Target, a Toll/interleukin-1 receptor domain-containing protein from Bacteroidota: MPGKLKIFLSYSHEDEAMKVKLDRNLVGLRQGGKIDVWQDRMIMAGDVWDDEIKNAIATADIILLLISVDFNNSKYIWENELKVALERHANKTARVIPVILRTCDWTDMPYAKLQALPTGAKPISSFDDADVAYTDVARGIRAVVDYMLSQ

Starting minibinder: QNDEELRERLKDIAEIFVSFFLKHNPSFKTPEKLKKIKSLVDSVIDEFVKKGSAKGFLDVLFDKLEKFIKKQ

Modelled complex:
Amino acid sequence: MPGKLKIFLSYSHEDEAMKVKLDRNLVGLRQGGKIDVWQDRMIMAGDVWDDEIKNAIATADIILLLISVDFNNSKYIWENELKVALERHANKTARVIPVILRTCDWTDMPYAKLQALPTGAKPISSFDDADVAYTDVARGIRAVVDYMLSQ
Amino acid sequence: QNDEELRERLKDIAEIFVSFFLKHNPSFKTPEKLKKIKSLVDSVIDEFVKKGSAKGFLDVLFDKLEKFIKKQ
């Protein structure tokens, strides 16, 4: 049934404030009826949401990876959520988009292979005006959503 | 999709995943161990190209990498 895409947000709890700002910038897409956003609100360190989290990642159309040093150091994300996201990307069953929140230790990571946001994979924290950064990310997500819905 | 397209995609996600693996296993960043890891990755890629699907690729790769660690 076309008309809405499911978006899953994978992020470290340390980045909750930046995730909230990103989510606010997606409100136009939600109010336009184009997306439903699934957020990982209840994951605690060491907890496993086997069935609910696995189903959300397995059925999402778009998976946003909110990249930071804390995301990259989360063994839970790496061992569980990232594996599924990357496999679905390789199978072309989901679109995986890294969103670079903060400059991180993984500067040599091949983010270009996943076509990261903001534009040029510039970290949101590196913008002089954070509103410009979040607007750029939201435009990038809208472009992907519009493309996927036109298929 | 042809086998070359899938092989390229498997290489891409393997590079990302191995980067995380080495971050959490830094003693394996030596040239000798990196060569062995590359050979192991290439072997798993070949297996999954024959399958025509990436499903389970990183689980198999992770299991083989962990076994490699335990033997060292």

All structures and binding effects were computed, not measured.

## Step 1

I13K, K55Y and L58R seemed to leave predicted affinity far below that of the starting design. In the binder, I13 had rested on target L86 and A90, L58 on target K83, L86 and E87, and K55 had only grazed the surface. No reliable pose emerged, possibly because two positive charges now faced the hydrophobic L86.

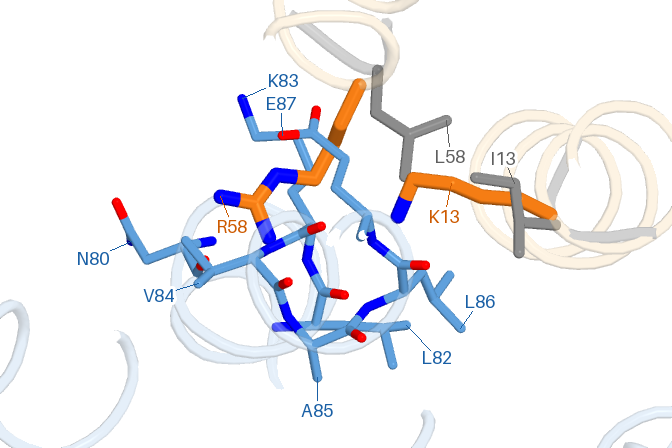
L58R and I13K laid onto the earlier pose near target K83, L86 and E87, with old side chains gray, new ones orange and target residues blue. Dashes in these pictures mark polar contacts in a single prediction; some don't hold up in repeat predictions, and the text doesn't count them.

## Step 2

Q1S, D12S, I16F and K23L yielded a binder predicted to grip less firmly than the starting design. Q1 had contributed little, but binder D12 and K23 had formed salt bridges with target K113 and D105, and I16 had nestled among target L86, P110 and L114. The variant could not be placed with confidence; lost charge pairs or crowding by the ring may have been responsible.

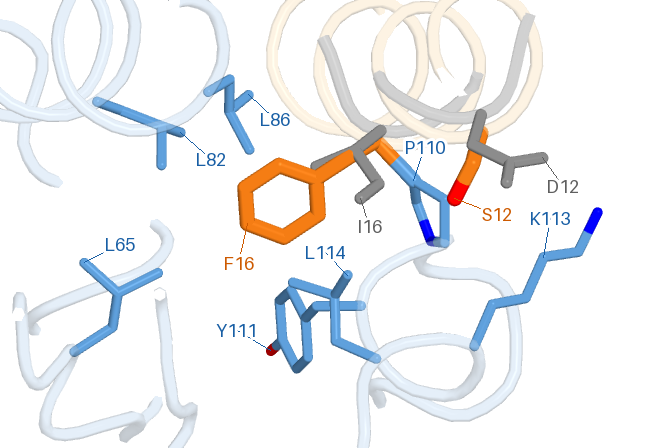
I16F and D12S near target L86, P110, K113 and L114.

## Step 3

Relative to the starting design, L10V made the predicted interaction stronger, and it was kept. Neither side chain at this first-helix position held a lasting contact with the target. Binder F20 newly reached target F71, and binder K23 reached target N73, so the smaller residue may have let the helix settle differently.

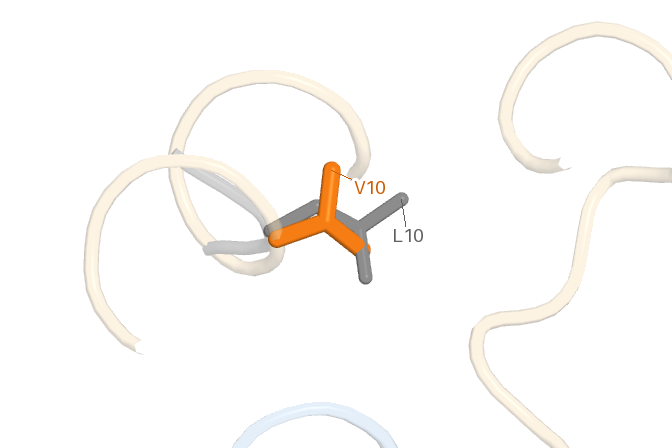
L10V, with no target residue near enough to be drawn.

## Step 4

Taken together, R9S, S19A and K29R appeared to disfavor predicted binding heavily. Binder R9 and S19 had hydrogen-bonded to the target backbone at A90 and D108, while K29 lay in a loop without stable contacts. Losing both bonds may have mattered, but no trustworthy pose was available to show it.

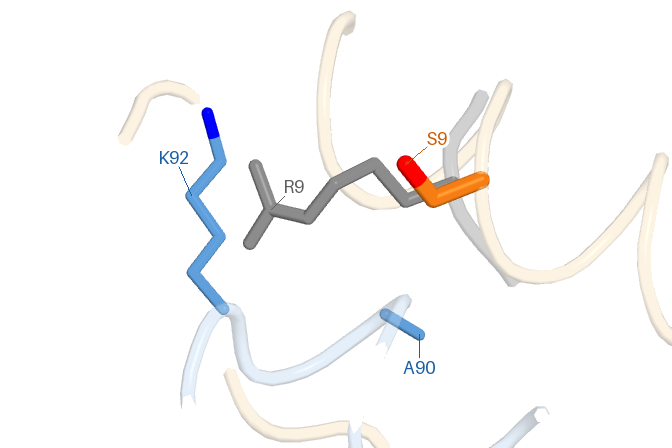
R9S beside target A90 and K92.

## Step 5

D12E, I13A, K29R and F48A were predicted to enhance affinity over the best design so far, and all were carried forward. The longer E12 traded a salt bridge with target K113 for a hydrogen bond to target H89. A13 still touched target L86 but no longer A90. Positions 29 and 48 made no regular contact before or after, and no single change could be credited.

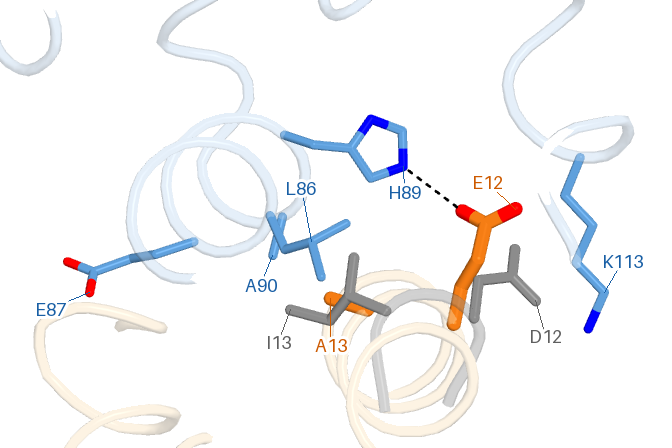
I13A and D12E near target L86, H89, A90 and K113.

## Step 6

L58F produced looser predicted binding than the best design so far. The ring, in the binder's third helix, kept leucine's contacts with target K83 and L86 and added E87, but binder A54 lost target A90. The extra bulk may have lifted the neighboring loop away.

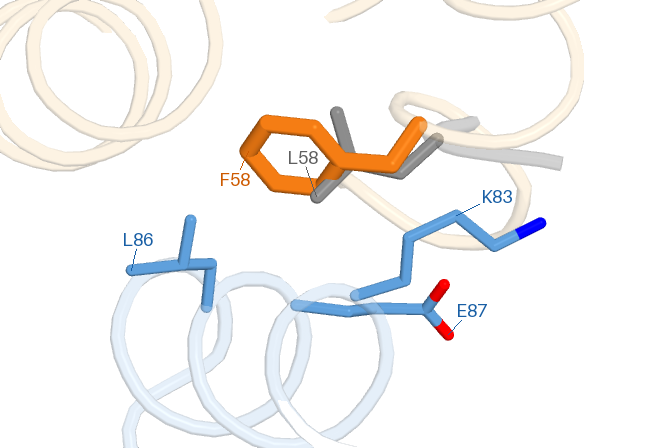
L58F against target K83, L86 and E87.

## Step 7

R9Q, E15Q, I16L and L58M seemed to leave predicted affinity much lower. Binder R9 had bonded to the backbone of target A90, E15 had paired with target K113, and I16 and L58 had both covered target L86. With no dependable pose, the cause stayed open, though even conservative swaps alter the shape offered to a hydrophobic patch.

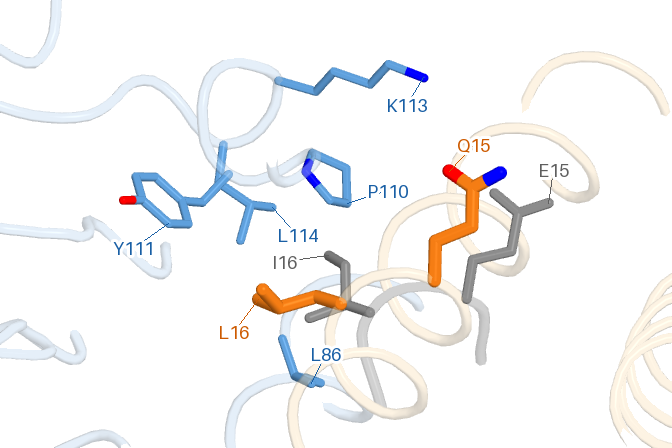
I16L and E15Q near target L86, P110, K113 and L114.

## Step 8

R9S, K23A and F62M yielded a binder predicted to grip more firmly, which became the best design so far. S9 stayed against target A90 and removed a positive charge from beside target K92. A23 gave up the salt bridge to target D105, while binder H24 gained a hydrogen bond to the backbone of target N73. The flexible M62 kept target W78 and E79 and added K83. Less repulsion or a closer fit could have helped.

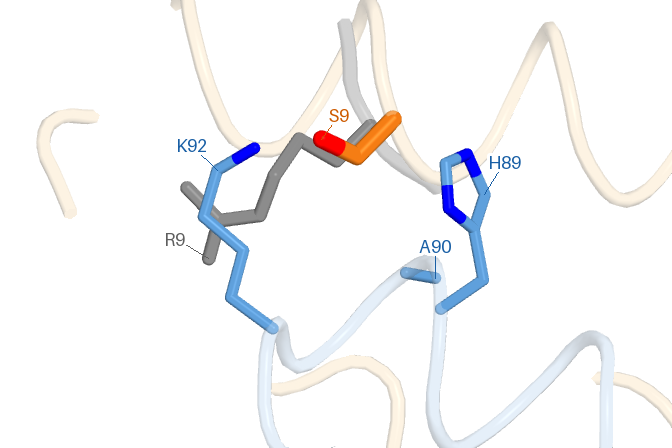
R9S near target H89, A90 and K92.

## Step 9

Relative to the best design so far, S19L, G56Y and L58Y made the predicted interaction weaker. L19 reached target W106, Y111 and A112, and Y58 hydrogen-bonded to the backbone of target W78. However, Y56 lost glycine's backbone bond to target E87, binder I16 lost target L114, and binder F17 lost its hold on target K83 and the W78 backbone. The larger side chains may have displaced more useful contacts than they added.

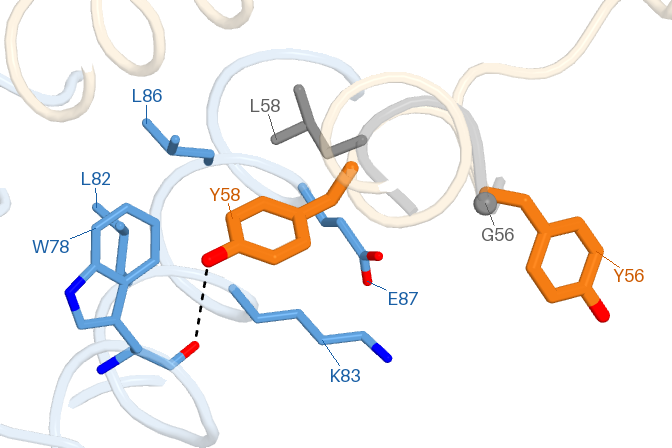
L58Y and G56Y near target W78, K83, L86 and E87, with the old binder laid onto the new pose.

## Step 10

As a group, L6F, S9P and A13K appeared to disfavor predicted binding strongly. Binder L6 had skimmed target A90, S9 had leaned on it, and A13 had met target L86. No convincing complex formed in the model. Proline could have disrupted the first helix, and lysine again put a charge opposite L86.

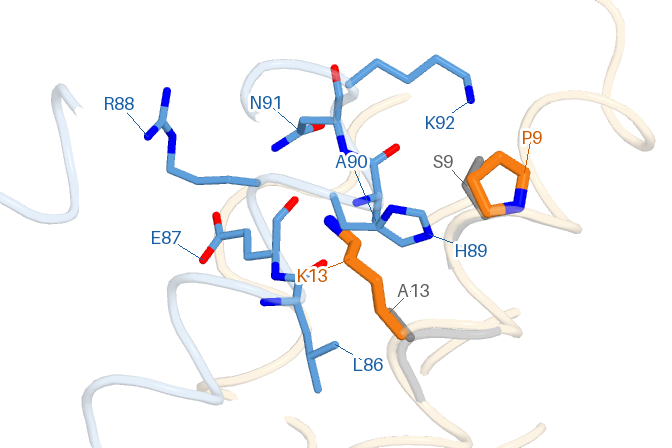
A13K and S9P laid onto the earlier pose near target L86, H89, A90 and K92.

## Step 11

A13F, E15D, F21I and F57L were predicted to reduce affinity sharply. Binder A13, F21 and F57 had touched target L86, W78 and A90, respectively, while E15 had no persistent partner. The pose was too uncertain to read, but a ring at 13 may have been too large, and two established aromatic contacts were replaced at once.

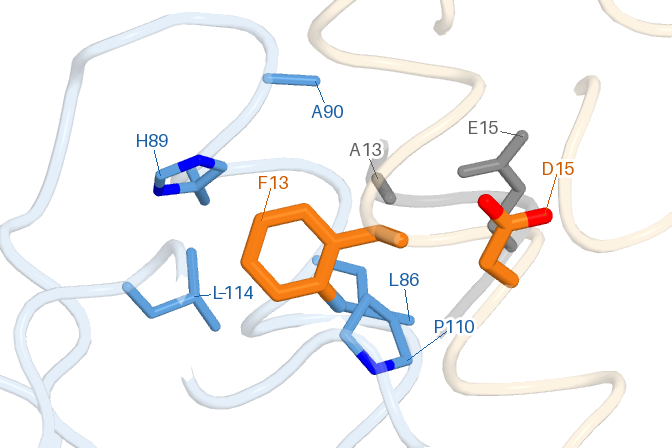
A13F and E15D near target L86, H89, A90 and P110.

## Step 12

S9W, I16L and L58E produced far looser predicted binding, with the binder shifted. W9 spread over target H89, A90 and K92, and L16 left target P110 and L114 for V96, P98 and Q115. E58 lost target L86 and put a negative charge near target E87. That repulsion and the weakened cover on L86, which binder A13 also left, plausibly outweighed new salt bridges elsewhere.

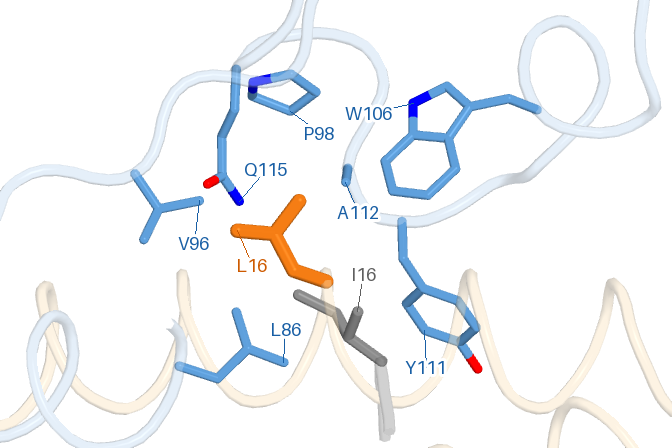
I16L near target L86, V96, P98 and Q115.

## Step 13

H24R seemed to leave predicted affinity higher, and it was retained. Histidine had touched target K75 and hydrogen-bonded to the backbone of target N73. Arginine lost that bond but lay along target N72, N73, S74, K75 and W78, suggesting that a long side chain with a polar tip suited this largely polar edge.

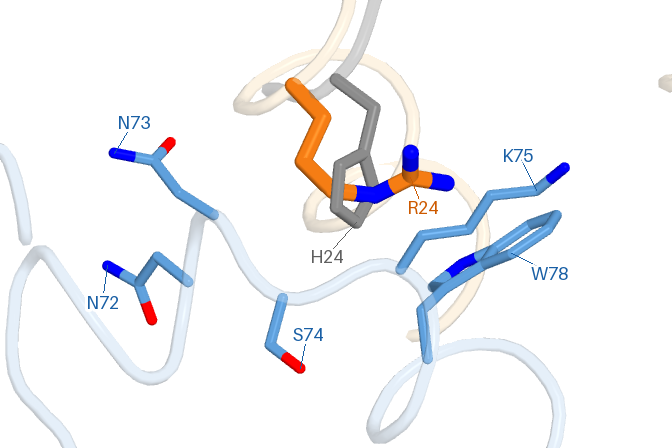
H24R along target N72, N73, S74, K75 and W78.

## Step 14

K38E yielded a binder predicted to grip about as firmly as the best design so far, and it was not adopted. Neither residue at this second-helix position engaged the target consistently, which probably explained why reversing the charge mattered so little.

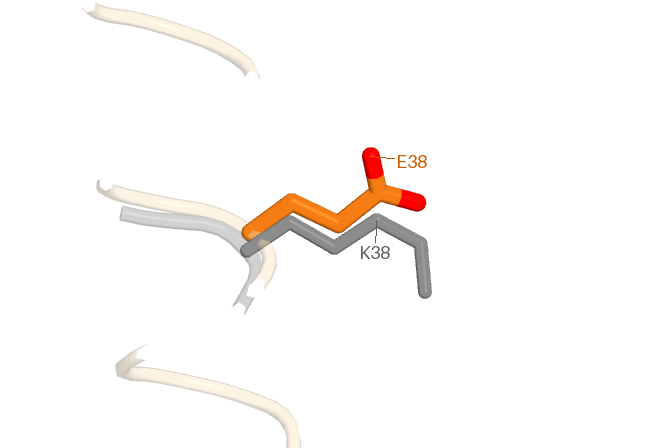
K38E, with no target residue within drawing range.

## Step 15

Relative to the best design so far, A54N made the predicted interaction neither clearly stronger nor weaker, and it was left behind. The loop residue exchanged contact with target A90 for a hydrogen bond to target N91, while binder G56 lost its backbone bond to target E87. Gains and losses may have cancelled.

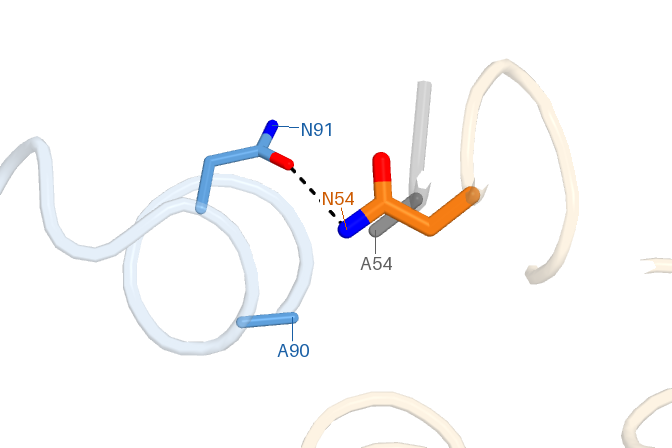
A54N beside target A90 and N91.

## Step 16

Taken together, S19A, F20V, F28L and E66M appeared to favor predicted binding, and all were kept. A19 added target T107 to its contact with P110. The smaller V20 gave up target I67 and F71, kept N72, L82 and Y111, and gained W78. M66 removed a negative charge near target E79 and settled against W78, a plausible double benefit. Position 28 stayed off the interface, while binder L22 and L34 gained target W106. All three changes from step 4 had now been accepted, so their effects apparently depended on context.

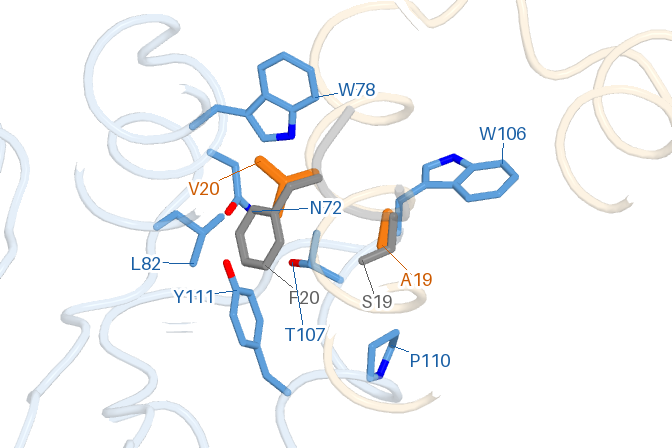
F20V and S19A near target W78, L82, T107, P110 and Y111.

## Step 17

K55H, L65W and M66R were predicted to reduce affinity greatly. Position 55 remained marginal, but W65 and R66 both lost the contact with target W78 that leucine and methionine had made. The binder shifted, separating its E15 from target K113 and its I16 from target P110 and Y111. Bulk and charge beside W78 may have unseated it.

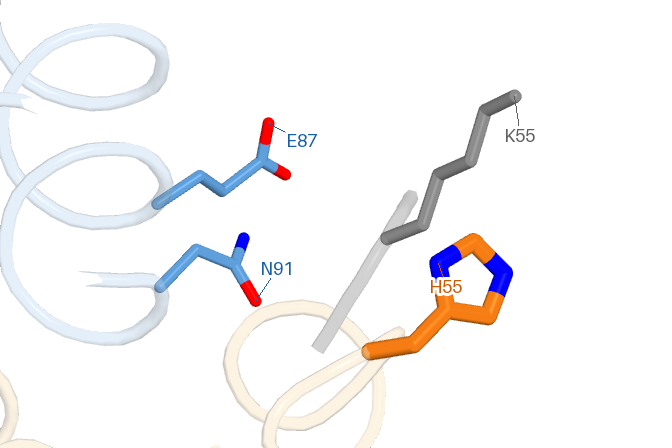
K55H near target E87 and N91.

## Final design

The best design overall came from step 16, with a confidently modelled interface and far stronger predicted binding than the start: QNDEELRESVKEAAEIFVAVFLARNPSLRTPEKLKKIKSLVDSVIDEAVKKGSAKGFLDVLMDKLMKFIKKQ

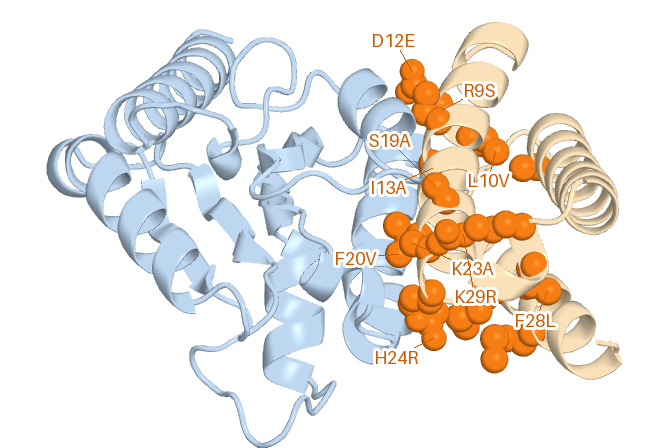
The whole final complex, with the target pale blue, the binder pale orange and side chains that differ from the start as orange spheres.

The predictions favored a hydrophobic center built around target L86 and W78. Binder A13, I16, F17 and L58 covered L86, while F17, V20, F21, M62, L65 and M66 surrounded W78. Leucine at 58 and isoleucine at 16 were never bettered, and small side chains served well at 9, 13, 19 and 23. Binder L22, A23, R29 and L34 formed a further patch on target W106.

Around the rim, the models favored polar partners: binder E12 for target H89, E15 for K113, D59 for K83, the G56 backbone for E87, and a long R24 along N72, N73 and K75. Binder L10V suggested that residues outside the interface could also tune the fit.

The predictions argued against aromatic or charged residues at binder positions 13 and 58, proline or tryptophan at 9, a bulky replacement for G56, and tryptophan at 65 paired with arginine at 66. Of these, only L58F was tested alone, so the other warnings remained inferences from grouped changes.